# Fitting an antibody to a charged patch on a bacterial protein

A surface crowded with charges is an awkward thing to bind. Every polar group that a binder covers has to give up water, and where acids and bases sit side by side, a charge that attracts one neighbour can repel the next. This site, on a cytoplasmic protein from Gammaproteobacteria, posed that problem across a mix of loops, strands and helices.

The target sequence was: MRIVTKKVFDEATKKYPNDAPSIQRTYKLLRSESFQSPDDLKKALPSLDNFRYKDRWWIIDIAAGNSLRLIAFISFEQQILYVKHITTHAEYDKLCRRYAKEADK

The starting antibody Fv, with its heavy-chain and light-chain variable domains, was: VH: QVQLVQSGAEVKKPGSSVKVSCKASGYTFTSSHISWVRQAPGQGLEWMGRIDPKYVDTNYAQKFQGRVTITADKSTSTAYMELSSLRSEDTAVYYCARDNDYSLDHFALAYWGQGTTVTVSS VL: QSVLTQPPSASGTPGQRVTISCSGSSSIIERNNVNWYQQLPGTAPKLLIYDNNERPRGVPDRFSGSKSGTSASLAISGLQSEDEADYYCAAKGPGTVVLVFGGGIKLTVL

In silico complex, binder last:
């Protein structure tokens, strides 16, 4: 898929240097292949889950020491991925609470 | 009120299949996941799998992979769990459950059906 | 076998504070939220705690959850006879989108 913003991956590898190989593997996988559906992407990334608070947003676990979570908008029709966040579990929980408040408005 | 109403008790022979229904009401059916959880007599809770009705995608516990099929009918707001190749150890109460609207993951099962007893005997 | 481990039983007397434990790997408890269920005899389970320490509406504040490292705890203060039940911890499993229950713990109120 086309990844519109590589910057979020680059910033994550600087912030979490121990996870950098796993972050880059995830980037390469998402960029190098065409995934036609959530089920298709789940075959390559079994941790794929929907993000409750935004339509077409998805969560992917980056399986490494810090257990990072990637949050992205994915258009399977257009083959485009916008990465929004790469976070720790603690920061993920805070982001979810923020997005939950925004959805109530 | 959110409500999950399951089909009635079943008695099955070994080697057969059972299909349990779970009719949901009081919320938008595609807004939440439905999980299936079973409990054998005197035993703990076992999660079997779930369906996301919006995208029609499923996740199964490894123990049940290949024997369980979870489906949903959006037009009737009904989820189904089918378990094949039944054995005596599949005798259990089977529950459907919906996640809550506030949890950070889809696994805080806040709403439960009444349970369906499935007995497998020869 | 369960990847979440609970002692098989616990007991307390009315008015006491009881703590029920749940342990697992860092890939489960440390990296995922823990939920707790109460099951009274002959009934469906009831969600008691979600997201480690949040109470659903209608759950008394004498029930509290916490998590530290690879261990999660459910505390019950002011123990009552109706708290006699089975208690299950649960969390998202490692590597895939699955739910794992602990083995359950039978709480007896003496």
């Amino acid at each position: 898929m086309r990844i519109v913003t590589k910057k979020v991956f680059d910033e994550a590898t600087k912030k979490y240097p121990n996870d950098a190989p796993s972050i880059q593997r995830t980037y390469k996988l998402l960029r190098s292949e065409s995934f036609q559906s959530p089920d298709d992407l789940k075959k390559a990334l079994p941790s794929l889950d929907n993000f409750r608070y935004k339509d077409r947003w998805w969560i992917i676990d980056i399986a490494a020491g810090n257990s990072l979570r990637l949050i992205a908008f994915i258009s399977f029709e257009q083959q485009i991925l916008y990465v929004k966040h790469i976070t720790t579990h603690a920061e993920y929980d805070k982001l979810c609470r923020r997005y939950a408040k925004e959805a109530d408005k | 009120q959110v409500q999950l109403v399951q089909s009635g008790a079943e008695v099955k022979k070994p080697g057969s299949s059972v299909k349990v229904s779970c009719k949901a009401s009081g919320y938008t059916f595609t807004s939440s996941h439905i999980s299936w959880v079973r409990q054998a007599p005197g035993q703990g809770l076992e999660w079997m799998g779930r369906i996301d009705p919006k995208y029609v995608d499923t996740n199964y516990a490894q123990k049940f992979q290949g024997r369980v099929t979870i489906t949903a009918d959006k037009s009737t707001s009904t989820a189904y769990m089918e378990l094949s190749s039944l054995r005596s150890e599949d005798t259990a109460v089977y529950y459907c459950a919906r996640d809550n609207d506030y949890s950070l993951d889809h696994f805080a099962l806040a709403y439960w059906g009444q349970g369906t007893t499935v007995t497998v005997s020869s | 076998q369960s990847v979440l481990t609970q002692p098989p039983s616990a007991s307390g007397t009315p008015g006491q504070r009881v703590t029920i434990s749940c342990s697992g790997s860092s890939s489960i408890i440390e990296r995922n939220n823990v939920n707790w269920y109460q099951q009274l005899p002959g009934t469906a389970p009831k969600l008691l705690i979600y997201d480690n320490n949040e109470r659903p509406r209608g759950v008394p504040d004498r029930f509290s959850g916490s998590k530290s490292g690879t261990s999660a705890s459910l505390a019950i203060s002011g123990l009552q006879s109706e708290d006699e039940a089975d208690y299950y911890c649960a969390a998202k499993g490692p590597g895939t989108v699955v739910l794992v229950f602990g083995g359950g713990i039978k709480l007896t109120v003496l």

Residues are numbered sequentially along each chain, not by an antibody scheme. All structures and outcomes here were computed, and none was tested at the bench. A script chose the substitutions, and each mutant was built on the best design so far.

## The heavy-chain loops

Benchmarked against the starting design, the mutant with heavy-chain K54→Y and V56→N ranked far lower for predicted binding. In CDR-H2, K54 had formed a salt bridge with target D55, while V56 had only grazed target D39. Tyrosine cannot replace that charge, which may explain the loss, but the mutant could not be placed reliably on the target, and neither substitution was tested alone.

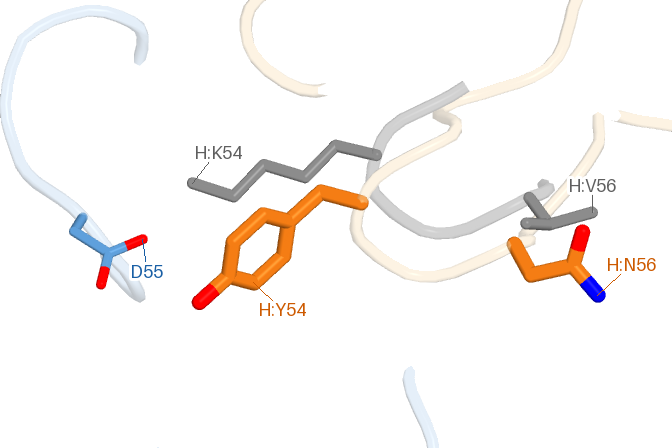
Heavy-chain K54→Y and V56→N are shown near target D55, with old side chains in gray, new ones in orange and target residues in blue. Only one of the repeated predictions is pictured each time, with dashes for its possible hydrogen bonds; the text counts only contacts that most of the models share.

Carrying heavy-chain N100→L and D105→P, the binder was predicted to be severely impaired. Both CDR-H3 residues had hydrogen-bonded to target R52 through their backbones, and no trustworthy binding geometry emerged afterwards. Proline lacks an amide hydrogen and restricts the backbone, so it may have distorted the loop, though the leucine could also have contributed.

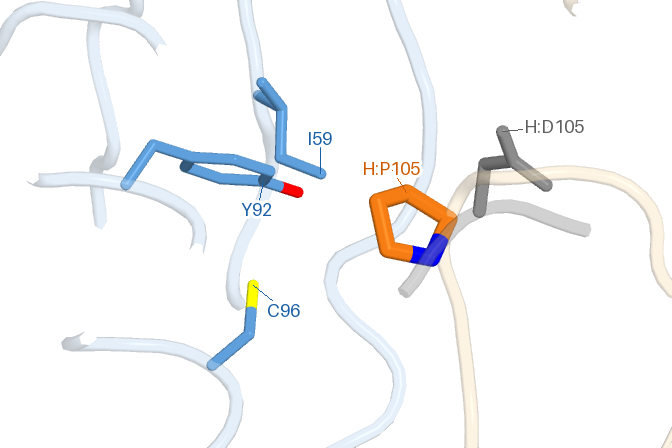
Heavy-chain D105→P is shown with target I59, Y92 and C96.

With heavy-chain H33→N in place, modelled binding stayed about level. This CDR-H1 position traded a hydrogen bond to target N50 for one to target R52, and heavy-chain H106 also lost a hydrogen bond to N50. One polar arrangement apparently served as well as the other, and the histidine stayed.

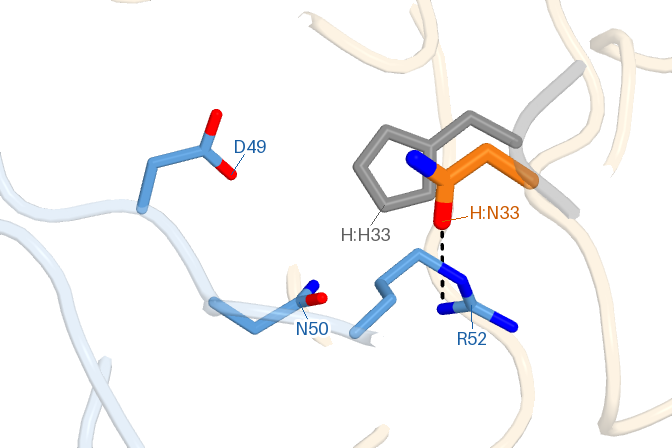
Heavy-chain H33→N is shown with target D49, N50 and R52.

The thing to know about heavy-chain K54→P with S103→I is that the pair greatly weakened the predicted interaction. K54 had supplied the salt bridge to target D55, and the backbone of S103, in CDR-H3, had bonded to target R52 and Y53. The new complex was too uncertain to read. Both mutants lacking K54 had fared badly, but each carried another substitution that could share the blame.

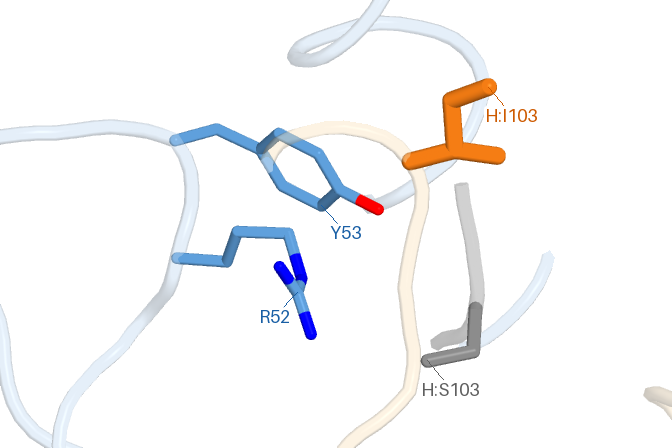
Heavy-chain S103→I, laid onto the earlier design's pose, is shown with target R52 and Y53.

Set against the starting design, the heavy-chain D57→L mutant ranked higher for predicted binding. The CDR-H2 aspartate had made a salt bridge with target K42, but it also sat close to the negative charge of target D39. Leucine instead rested against target P38, D39 and W58. Relieving the repulsion and covering nonpolar surface probably outweighed the lost bridge. This mutant became the best design so far.

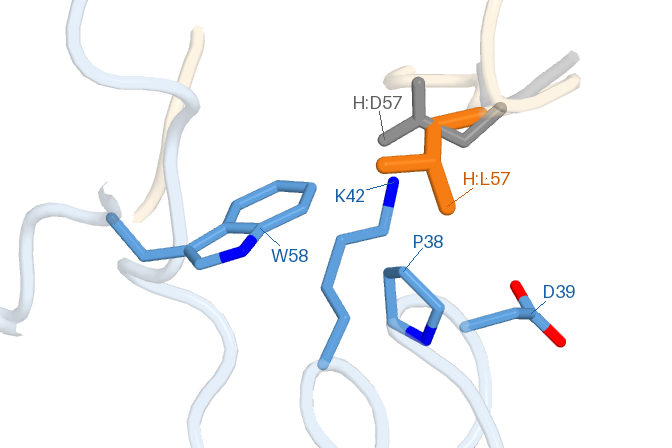
Heavy-chain D57→L is shown with target P38, D39, K42 and W58.

## CDR-L1 and the surrounding loops

With heavy-chain D105→P and light-chain N32→I, the binder was badly impaired in computed binding. D105 had made a backbone hydrogen bond to target R52, and N32, in CDR-L1, had hydrogen-bonded to target R69. No dependable pose was found for the mutant. The same proline had figured in an earlier collapse, making it a suspect, although an isoleucine side chain cannot bond to R69 either.

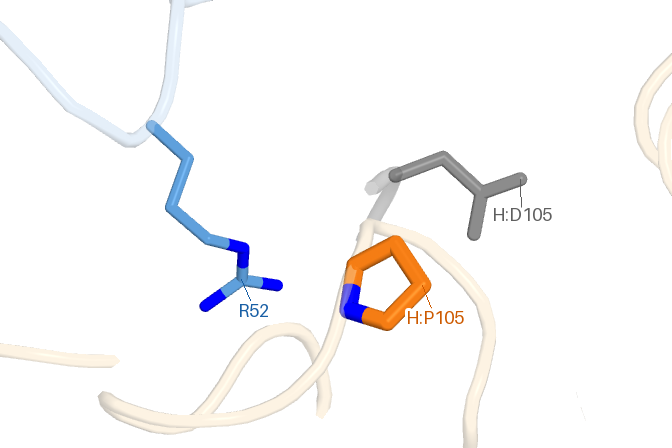
Heavy-chain D105→P, laid onto the earlier design's pose, is shown with target R52.

After heavy-chain R50→H and light-chain R31→K, predicted binding held roughly steady, and the pair was not kept. Heavy-chain position 50 lost its salt bridge to target D49 and found no stable partner, while heavy-chain H33 picked up a hydrogen bond to D49, perhaps in compensation. The light-chain lysine preserved much of the arginine's role, bonding to the backbone of target G65, lying against target S67 and holding target R69 through its own backbone.

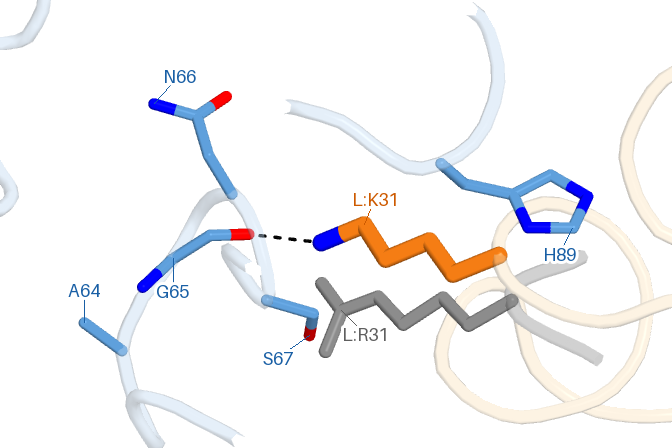
Light-chain R31→K is shown with target G65, N66, S67 and H89.

Light-chain R31→G with N32→S left the modelled interaction about as strong as before, and was set aside. Glycine gave up the side-chain contacts with target G65 and S67 but retained the backbone hydrogen bond to target R69. Serine only brushed target R69 and H89, where asparagine had bonded to R69. Both original side chains therefore looked dispensable, which pointed further towards the proline in the earlier mutant that also changed light-chain N32.

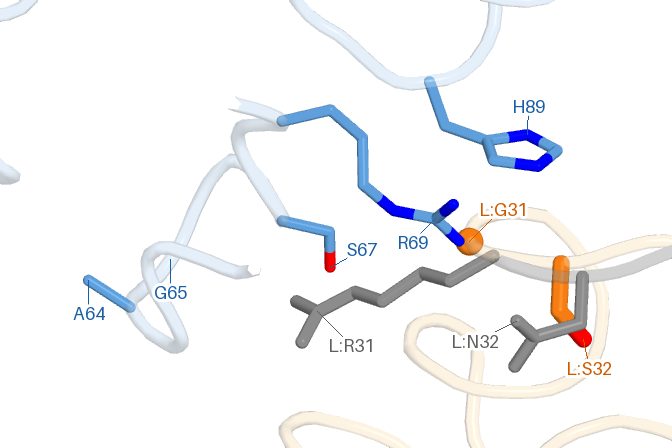
Light-chain R31→G and N32→S are shown with target G65, S67, R69 and H89.

Compared with the best design so far, the mutant with light-chain N33→R and G95→H ranked about equally for predicted binding. Arginine turned a glancing contact with target D93 into a salt bridge, but brought its charge near target R69, and heavy-chain L104 lost its packing against D93. Light-chain position 95, in CDR-L3, stayed at the fringe of the site. Gains and losses plausibly cancelled, and neither substitution was retained.

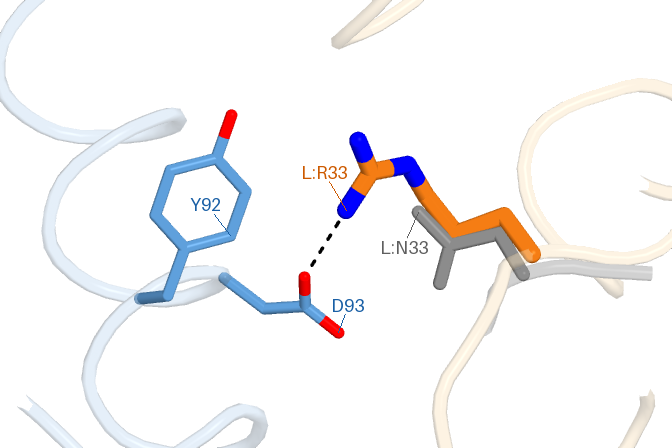
Light-chain N33→R is shown with target Y92 and D93.

Carrying heavy-chain D101→L and light-chain R31→S, the binder was essentially unchanged in predicted binding, so the best design so far stood. Position 101, in CDR-H3, scarcely reached target R52 with either side chain. The light-chain serine hydrogen-bonded to target S67, and its backbone to target R69 and H89, again suggesting that a small residue could stand in for the arginine.

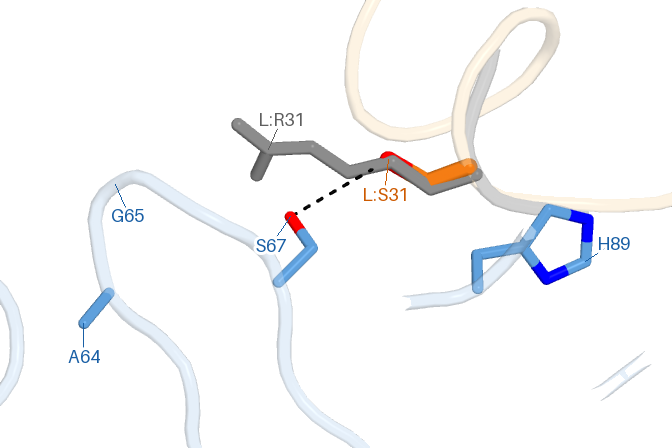
Light-chain R31→S is shown with target A64, G65, S67 and H89.

With light-chain R31→G alone, computed binding again stayed about level, and the mutant was not adopted. The contacts with target G65 and S67 disappeared, while the glycine backbone bonded to target R69 and H89. A long, flexible arginine may have cost about as much to order and dehydrate as its contacts returned.

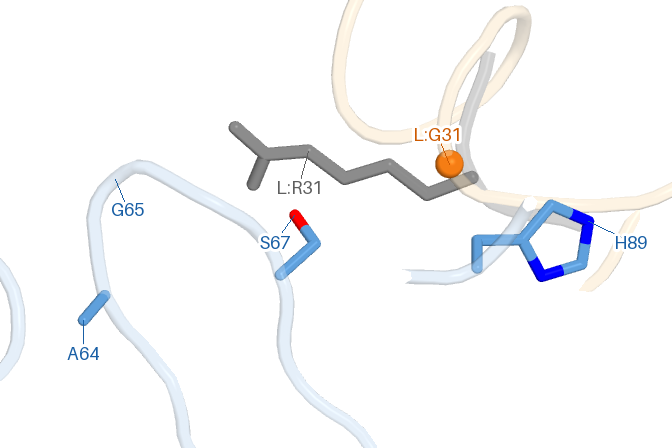
Light-chain R31→G is shown with target A64, G65, S67 and H89.

## CDR-L2 and CDR-L3

Together, light-chain E54→K and V97→H weakened the predicted interaction and were dropped. In CDR-L2, E54 had formed a salt bridge with target R97, and lysine put a positive charge beside that arginine instead. Heavy-chain L104 also lost its packing there. In CDR-L3, histidine kept the valine's contacts with target S47 and D49 and added a hydrogen bond to the S47 backbone. The charge reversal seemed the likelier cause, though it was not isolated.

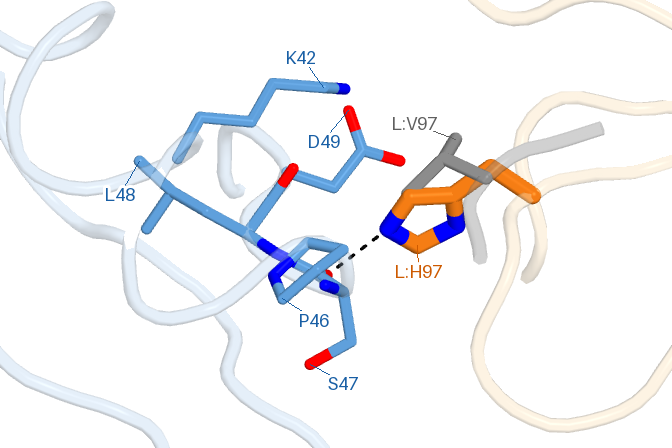
Light-chain V97→H is shown with target K42, P46, S47, L48 and D49.

## CDR-L1 together with the heavy chain

Benchmarked against the best design so far, the mutant with heavy-chain D101→P and light-chain R31→G ranked higher for predicted binding, and both substitutions were carried forward. The glycine bonded through its backbone to target R69 and H89, and light-chain N33 gained a hydrogen bond to H89. Since the glycine alone had made little difference, the proline probably mattered, by itself or in combination. Its contacts did not explain why, as it only skimmed target R52, like the aspartate and leucine before it. It may have stiffened CDR-H3 in a useful shape, which leucine would not do.

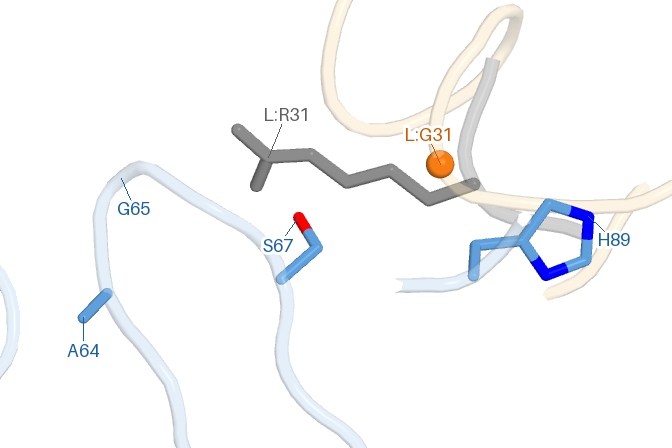
Light-chain R31→G is shown beside target A64, G65, S67 and H89.

Carrying heavy-chain R50→L and light-chain G31→F, the binder improved in predicted binding and became the best design so far. The heavy-chain arginine had paired with target D49 but also lain near the positive target K42. Leucine made no lasting contact, and heavy-chain H33 switched its hydrogen bond from target N50 to D49. The light-chain phenylalanine settled against target S67 while keeping the backbone bonds to target R69 and H89. Added packing, reduced repulsion or both could have produced the gain.

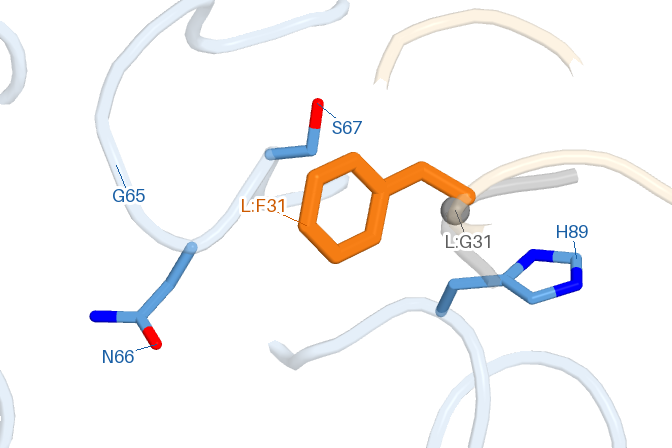
Light-chain G31→F is shown with target G65, N66, S67 and H89.

## CDR-H2 and CDR-H3

With heavy-chain L57→R in place, predicted binding fell sharply, and the leucine stayed. It had nestled among target P38, D39, K42 and W58, whereas arginine reached away to form a salt bridge with target D49 and a hydrogen bond with target N50. Heavy-chain N59 lost its bond to K42, and heavy-chain H33 its bond to D49. With both an acid and a base ranking below leucine, this position appeared to favor nonpolar packing over charge pairing.

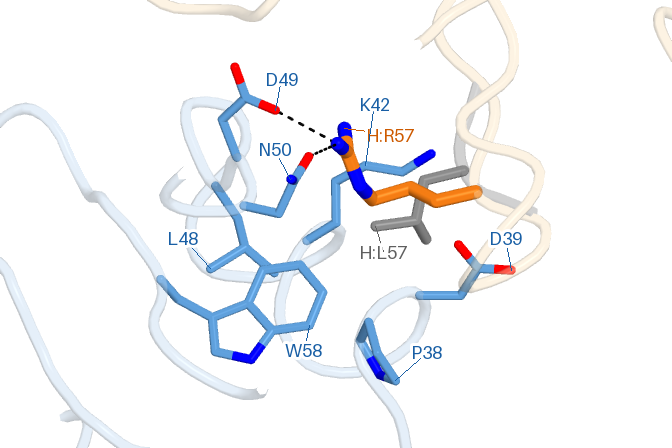
Heavy-chain L57→R is shown with target P38, D39, K42, D49, N50 and W58.

The thing to know about heavy-chain T58→H with S103→R is that the pair greatly weakened the modelled interaction, so it was not kept. Heavy-chain position 58 had only marginal contact with target K42 before and after. At heavy-chain position 103, however, the backbone hydrogen bonds to target R52 and Y53 vanished, as did the one from heavy-chain D105 to R52. A bulky residue here may have displaced CDR-H3, which would also fit the earlier isoleucine, though neither was tested alone.

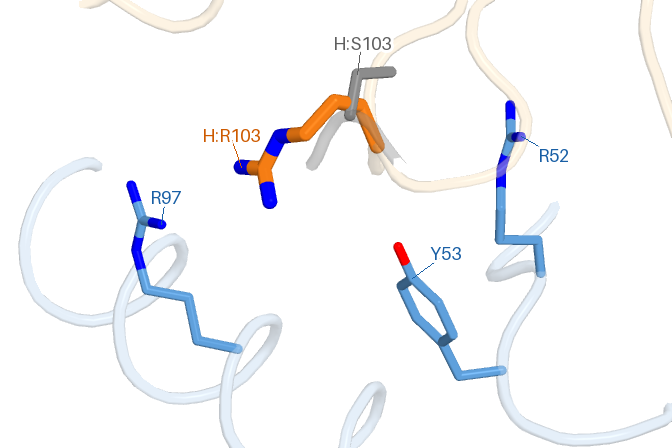
Heavy-chain S103→R is shown with target R52, Y53 and R97.

## The whole interface

The best design overall combined heavy-chain R50→L, D57→L and D101→P with light-chain R31→F. It ranked far above the start for predicted binding, and its interface was modelled with confidence.

Its sequence was: VH: QVQLVQSGAEVKKPGSSVKVSCKASGYTFTSSHISWVRQAPGQGLEWMGLIDPKYVLTNYAQKFQGRVTITADKSTSTAYMELSSLRSEDTAVYYCARDNPYSLDHFALAYWGQGTTVTVSS VL: QSVLTQPPSASGTPGQRVTISCSGSSSIIEFNNVNWYQQLPGTAPKLLIYDNNERPRGVPDRFSGSKSGTSASLAISGLQSEDEADYYCAAKGPGTVVLVFGGGIKLTVL

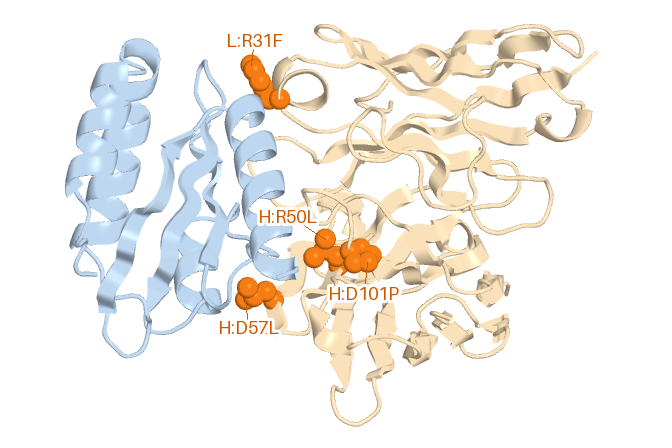
The whole complex is shown with the target in pale blue, the binder in pale orange and side chains that differ from the start as orange spheres.

The predictions favored a binder whose CDR-H3 gripped target R52, using a salt bridge from heavy-chain D99, the side chain of H106 and the backbones of N100, S103 and D105. In the same loop, L104 covered the target helix at D93, C96 and R97. Proline suited heavy-chain position 101, whereas mutants with proline at 105 or a bulky residue at 103 fared badly.

In CDR-H2, they favored leucine at 57 against target P38 and W58, and the best design kept lysine at 54 opposite target D55, with heavy-chain Y55 against W58. Heavy-chain position 50 needed no charge. Light-chain position 31 held target R69 through its backbone and tolerated varied side chains, with phenylalanine in the best design, while light-chain K92 paired with target D61. The predictions argued against a charge at heavy-chain 57 and, less firmly, against a positive residue facing target R97. On this crowded surface, a salt bridge seemed worth little when it brought a like charge close or displaced good packing.